# Mutations in a nanobody against a Bacteroides DUF306 domain-containing protein

Target, a DUF306 domain-containing protein from Bacteroides: MKKVSILIFTFCLILSSCATSKRAQQEVSITATQWKLITVATSSKELKPSEENPVTLKIENNQASGNSGCNYFSGPVELKEKSLKFGDLASTRKYCMESMEIENAVLKALSETDNYRIKDNKLELRKGSQTLATFAIAN

Starting nanobody (both chains numbered sequentially): QVQLQESGGGLVQPGGSLRLSCAASGDVSSIVLLGWYRQSPGKQRELVATIAADDGPNHVYSVKGRFTISRENAKNAWYLQMNSLKPEDTGVYYCHALVENFDQSWGQGTQVTVSS

This is the structural model for those sequences.
Amino acid sequence: MKKVSILIFTFCLILSSCATSKRAQQEVSITATQWKLITVATSSKELKPSEENPVTLKIENNQASGNSGCNYFSGPVELKEKSLKFGDLASTRKYCMESMEIENAVLKALSETDNYRIKDNKLELRKGSQTLATFAIAN
Amino acid sequence: QVQLQESGGGLVQPGGSLRLSCAASGDVSSIVLLGWYRQSPGKQRELVATIAADDGPNHVYSVKGRFTISRENAKNAWYLQMNSLKPEDTGVYYCHALVENFDQSWGQGTQVTVSS
């Protein structure tokens, strides 16, 4: 009888630990996720991409890729814990008058990024405590 | 899917030249950026040169004075001409393609060794 009571108590403690771990494991990872821009900050305002010309970002294997509204880009990225630093980005060189402002703002935000945060399934690219750009999960 | 294969690496003396080749197969019409990266021992992989897959040049990287990227769309190939090679250019060179769906393809790498 004592052995059965001990097993029941131990089993309940194990179940409690498993439930807690499951909740912690539901956060979205920055890597292997396709991101779609919601807003990007400039010195004076926030910009939103048009639905016709989405801005995208993907980070995988220390490499970034995406579209800045008009042009494809890719290049190296240093990612360690919450530290995030974009290196030199290669891009196509199309001219798209309507996309130029958003493209310039996005590339500037990438160049200034030093960390990130994921909150409510959104990616924030940050410089110190300042949010430079916010992305949602794309499908 | 896009598959990439490098060739042209080898051993060369300082001051020498090499021409690396990358051949692409599979869904090659979806490629939007072509490139070369290198990885020296103990370092991160770094961008060497890129070019757009369309008919425009794309001058992106700091070594372009000694290294020139070019493409031959009829052969689904691109090249890295490396001149005035130095010992610090030693490493594994990878060709790279960005596809319009944002997937990336890498070759297996070709060793370049610059030593006396």

All structures and binding outcomes reported here were computed, and none was measured.

## P57G

Put simply, P57G made the binder stick more tightly in the prediction, and this variant became the working design. In CDR2, P57 had only grazed target R93, and glycine made no steady contact. Elsewhere, binder L47 and A52 gained packing against target D88 and T92, and Q104 hydrogen-bonded to target S74. Binder E100 lost target Y72, F102 lost target T56, and D103 lost its salt bridge to target K58. Removing the rigid proline may have let the binder settle differently.

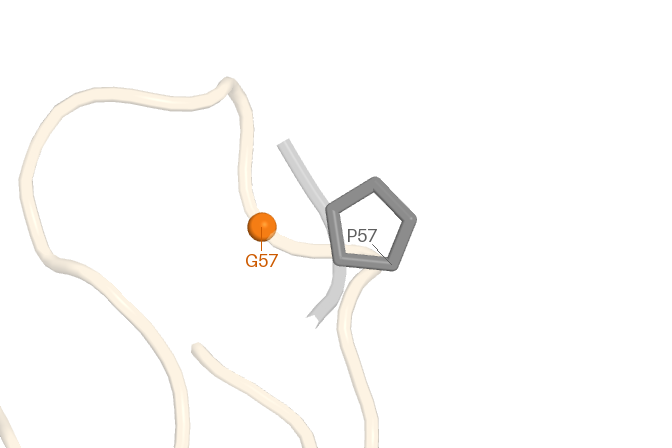
P57G, with the old binder laid onto the new pose, the old side chain gray, the new one orange and no target residue (otherwise blue) close enough to draw. The close-ups each come from a single predicted structure, whose polar contacts are dashed; some don't hold up in repeat predictions, and the text doesn't count them.

## A52E and F102I

Applied together, A52E and F102I were predicted to benefit binding, and both were carried forward. In CDR2, E52 kept alanine's contact with target T92 and also reached R93, hydrogen-bonding to its backbone. In CDR3, I102 retained the backbone hydrogen bond to target S65 and packing on G66 and Y72, lost N67, and added packing on Q34, T56, L57, K58 and S65. Binder D103 regained its salt bridge. The branched isoleucine may have fitted this patch better than a flat ring, but neither mutation was tested alone.

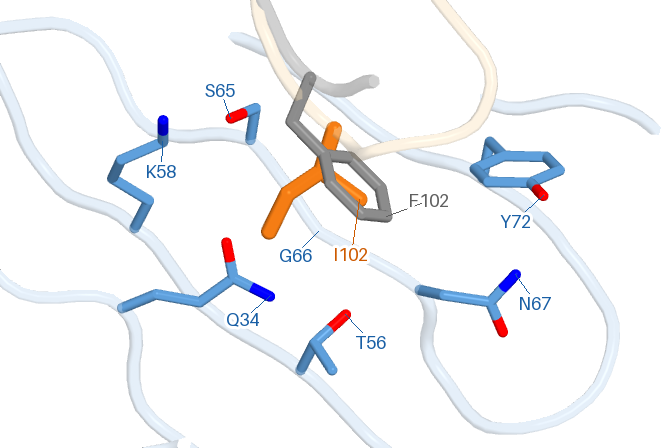
F102I with target Q34, T56, K58, S65, G66, N67 and Y72.

## L33P, E52N, V99G and I102V

Given L33P, E52N, V99G and I102V, predicted binding dropped sharply, and no reliable pose emerged. Three mutations altered established contacts: L33 in CDR1 on target A90 and S91, E52 on target T92 and R93, and I102 around target S65. Proline and glycine could also have reshaped the loops.

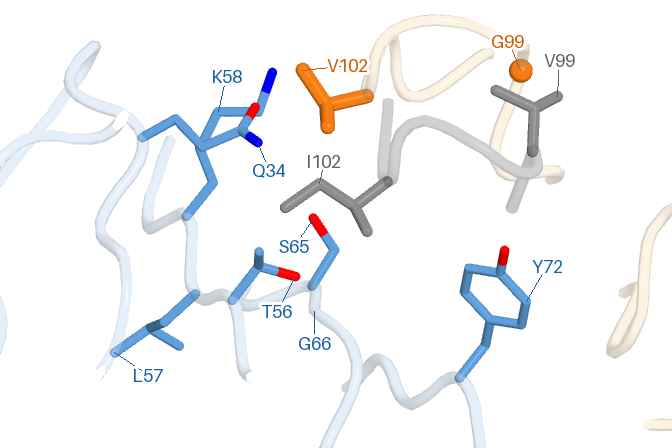
I102V and V99G, laid onto the earlier design's pose, with target Q34, T56, L57, K58, S65, G66 and Y72.

## D55N, G57N, V99F and E100R

The computed affinity conferred by D55N, G57N, V99F and E100R exceeded that of the working design, and all four were adopted. CDR2 positions 55 and 57 still made no steady contact. In CDR3, F99 brushed target Y72 as valine had, and R100 kept glutamate's packing and backbone hydrogen bond there. Binder Y61 gained packing on target A90, while E52 stopped packing on target R93. These small shifts did not clearly explain the gain.

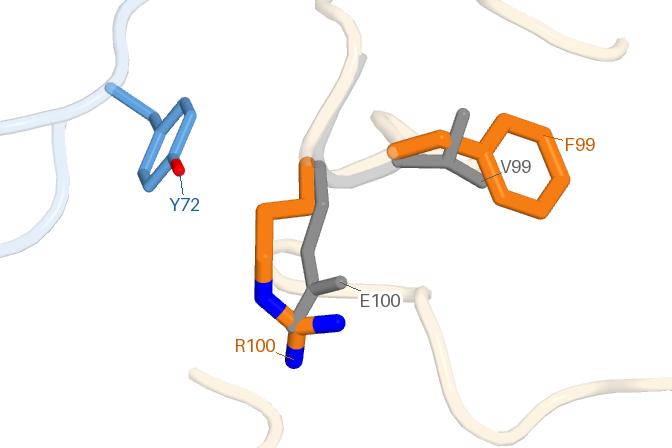
E100R and V99F with target Y72.

## R100W

For R100W, the predicted outcome was little change in affinity, and R100 stayed. Tryptophan lost the packing on target Y72 but kept the backbone hydrogen bond, suggesting that the main chain mattered more here than the side chain.

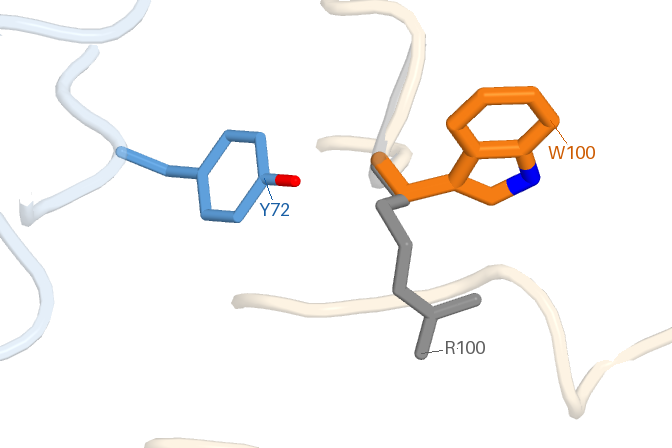
R100W with target Y72.

## N101D and I102N

Engineered into the working design, N101D and I102N loosened modelled binding and were discarded. Binder position 101 only skimmed target Q34 before and after. N102 formed hydrogen bonds to target Q34 and T56 but lost isoleucine's packing on Q34, L57 and Y72. The polar contacts may not have repaid that loss, although the new charge at 101 could also have contributed.

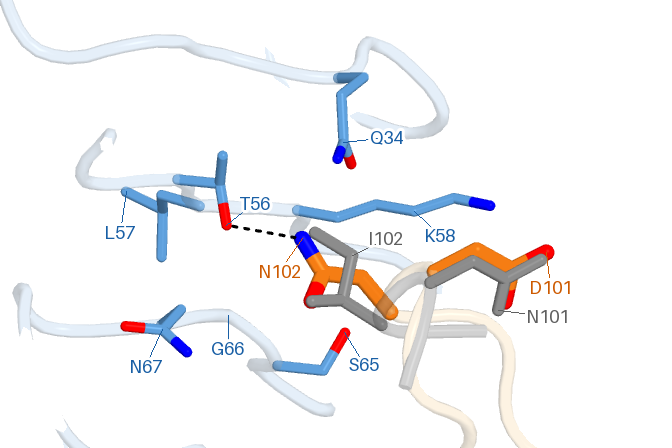
I102N and N101D with target Q34, T56, L57, K58, S65, G66 and N67.

## F99Y and Q104L

F99Y and Q104L made the binder stick less tightly in the model. Y99 remained marginal at target Y72. In CDR3, L104 still packed on target Q63 and S65 but could not make glutamine's hydrogen bonds to them, a plausible cost. Binder Y37, Q44 and H59 also lost contact with target G75, E78 and R93, respectively.

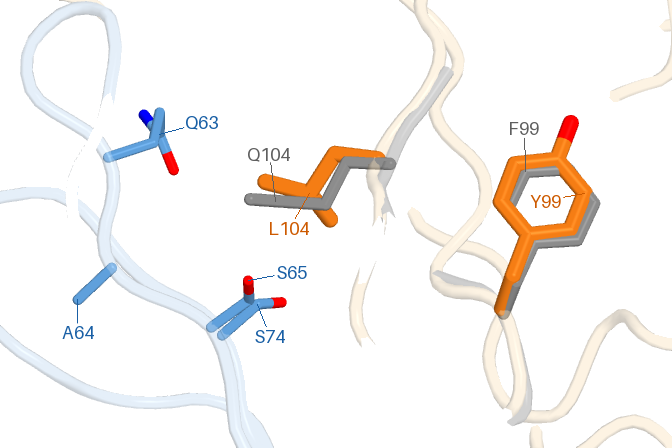
Q104L and F99Y with target Q63, A64, S65 and S74.

## V32I, L33R, T50V and D103N

Applied to the working design, V32I, L33R, T50V and D103N were predicted to be highly detrimental, leaving no dependable pose. V32 had packed on target Y72, L33 on target A90 and S91, and T50 on target A90. Arginine put a charge at a packing position, and D103N removed the charge that paired with target K58. Either could have hurt.

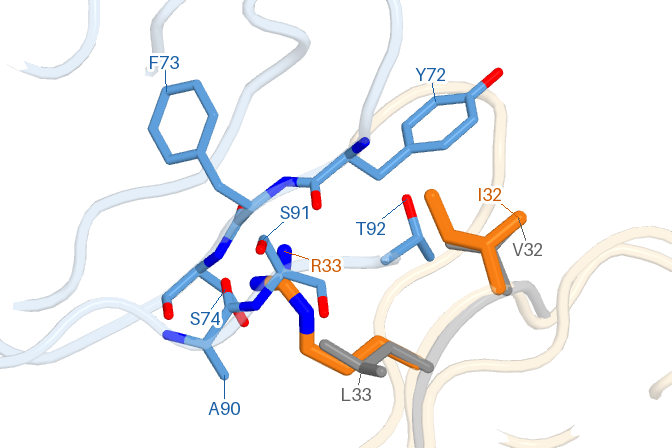
L33R and V32I, laid onto the earlier design's pose, with target Y72, F73, S74, A90, S91 and T92.

## N101F

Given N101F, computed binding fell steeply. This CDR3 residue exchanged a glancing contact with target Q34 for a backbone hydrogen bond to target Y72. Binder L33 gained target T92, and Y61 lost target A90. The contacts did not account for so large a loss.

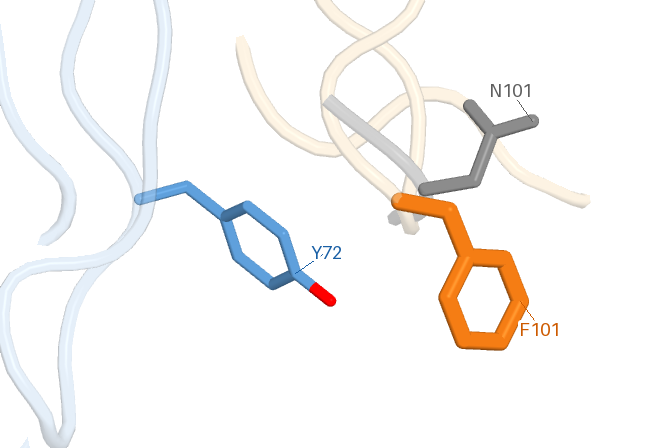
N101F with target Y72.

## E52R, F99P, R100K and D103Y

The predicted affinity with E52R, F99P, R100K and D103Y trailed that of the working design by far. R52 packed on target T92 and K94 but lost the hydrogen bond to R93, placing a positive charge beside two basic residues. P99 made no steady contact, and K100 lost the backbone hydrogen bond to target Y72, perhaps because proline distorted CDR3. Y103 merely packed on target K58, without a salt bridge. Binder Y37 also lost its hydrogen bond to target Q63.

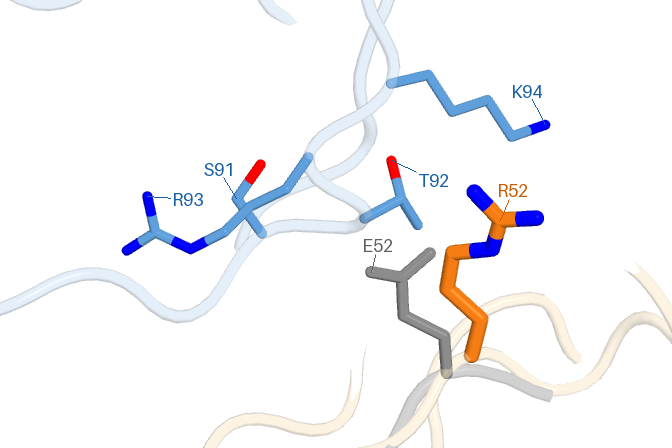
E52R with target S91, T92, R93 and K94.

## N101Y

For N101Y, the model returned a loss of affinity. Tyrosine, like asparagine, hardly reached target Q34, so the contacts offered no explanation. Together with N101F, this suggested that an aromatic ring at 101 suited the loop poorly.

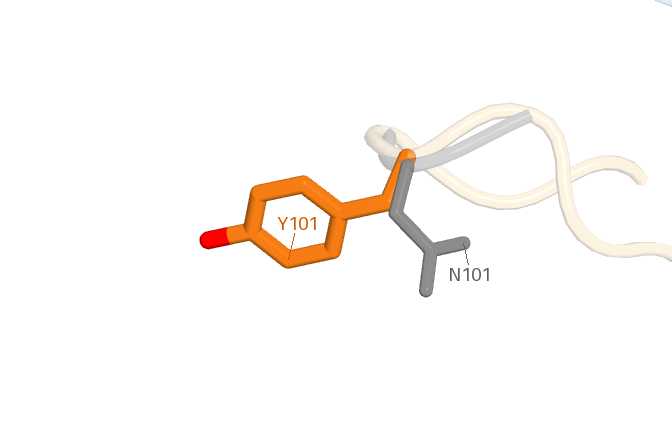
N101Y, with no target residue close enough to draw.

## V32P and L33G

Introduced into CDR1, V32P and L33G greatly loosened predicted binding, and the binder could not be placed with confidence. Glycine removed the side chain that had rested on target A90 and S91, while proline constrained the backbone beside target Y72. Both lost packing and an altered loop shape were plausible causes.

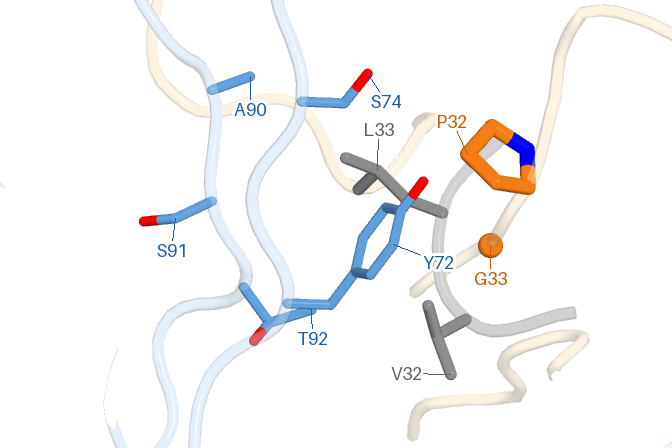
L33G and V32P, laid onto the earlier design's pose, with target Y72, S74, A90, S91 and T92.

## V32G and D103P

V32G and D103P were expected to make the binder stick far less tightly, with no trustworthy pose. The pair removed the valine that packed on target Y72 and the aspartate that paired with target K58, and probably disturbed both CDR1 and CDR3.

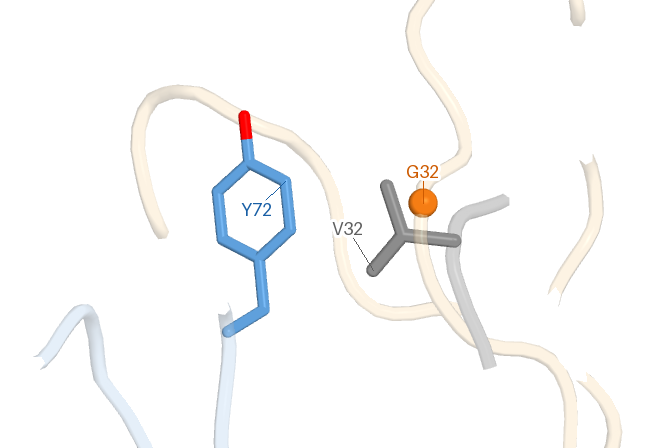
V32G with target Y72.

## F99L and Q104H

Applied together, F99L and Q104H were predicted to be detrimental. L99 lost the faint contact with target Y72. H104 packed on target Q63 and S65 but, although polar, hydrogen-bonded to neither. Binder Y37 also lost target Q63, and Q44 lost target E78. As with Q104L, the result pointed to glutamine's hydrogen bonds, but position 99 had changed in both variants.

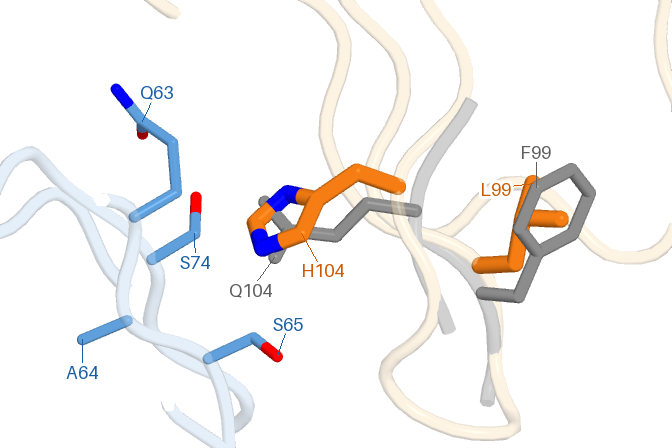
Q104H and F99L with target Q63, A64, S65 and S74.

## R100N

Given R100N, modelled binding stayed about level, and R100 was retained. Asparagine preserved both the packing and the backbone hydrogen bond to target Y72. As with tryptophan, a positive charge at 100 appeared unnecessary.

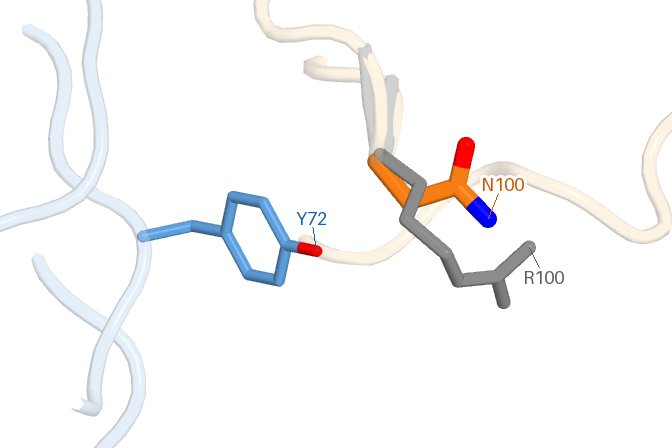
R100N with target Y72.

## E52K and L98Y

The computed affinity with E52K and L98Y fell far short of the working design's, and no credible pose was found. L98 in CDR3 had packed on target Y72, F73 and S74, where tyrosine may have been too bulky. K52 reversed the charge beside target R93.

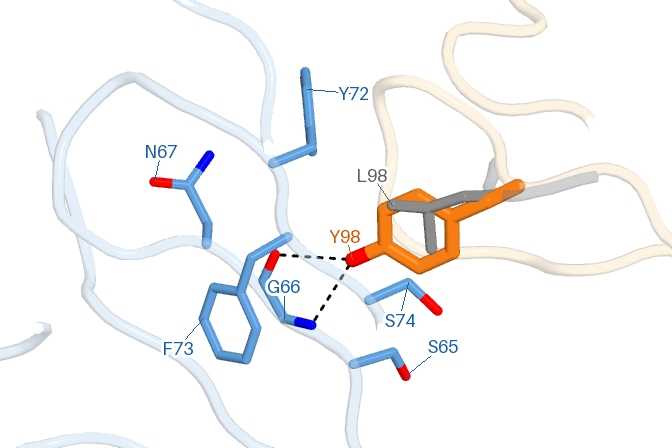
L98Y with target S65, G66, N67, Y72, F73 and S74.

## L33K, L98F, R100Y and I102K

For L33K, L98F, R100Y and I102K, the prediction was a large loss of affinity, with the pose unresolved. Lysines replaced the nonpolar residues lying on target A90 and L57, and phenylalanine added bulk against target Y72 to S74. These seemed likelier causes than R100Y, since position 100 had tolerated tryptophan.

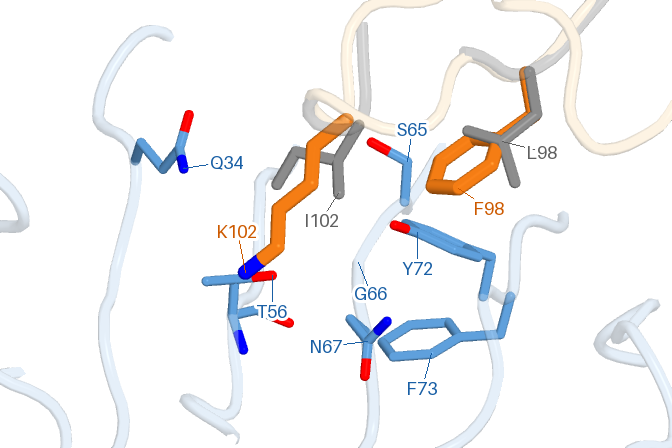
I102K and L98F, laid onto the earlier design's pose, with target Q34, T56, S65, G66, N67, Y72 and F73.

## Final design

The best design was the variant that introduced D55N, G57N, V99F and E100R. Relative to the start it carried A52E, D55N, P57N, V99F, E100R and F102I, and it was predicted to bind far better, with a confidently modelled interface.

Final sequence: QVQLQESGGGLVQPGGSLRLSCAASGDVSSIVLLGWYRQSPGKQRELVATIEADNGNNHVYSVKGRFTISRENAKNAWYLQMNSLKPEDTGVYYCHALFRNIDQSWGQGTQVTVSS

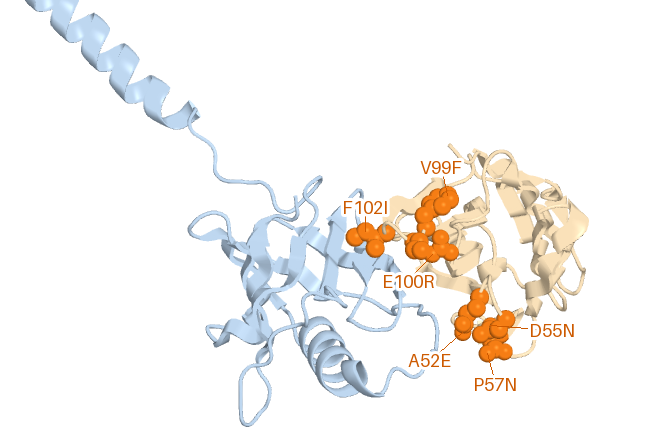
The final complex, with the target pale blue, the binder pale orange and side chains that differ from the start as orange spheres.

## What the target wants from a binder

The predictions favored aliphatic side chains against the target's strands and adjoining loop: binder V32 and L98 on target Y72, L33 on target A90 and S91, and I102 across target L57, S65 and G66. Binder framework residues Y37 and W106 met target Q63, while L47 and Y61 met target A90.

Polar contacts were favored at specific sites: binder E52 at the backbone of target R93, D103 opposite target K58, and Q104 at target Q63 and S65. Position 100 accepted varied side chains that kept its backbone hydrogen bond to target Y72.

The predictions disfavored aromatics at binder position 101, the only losses traced to single mutations. On the weaker evidence of combined mutations, they also argued against aromatics at 98, positive charge at 33, 52 or 102, replacing D103 or Q104, and proline or glycine at 32, 33 or 99.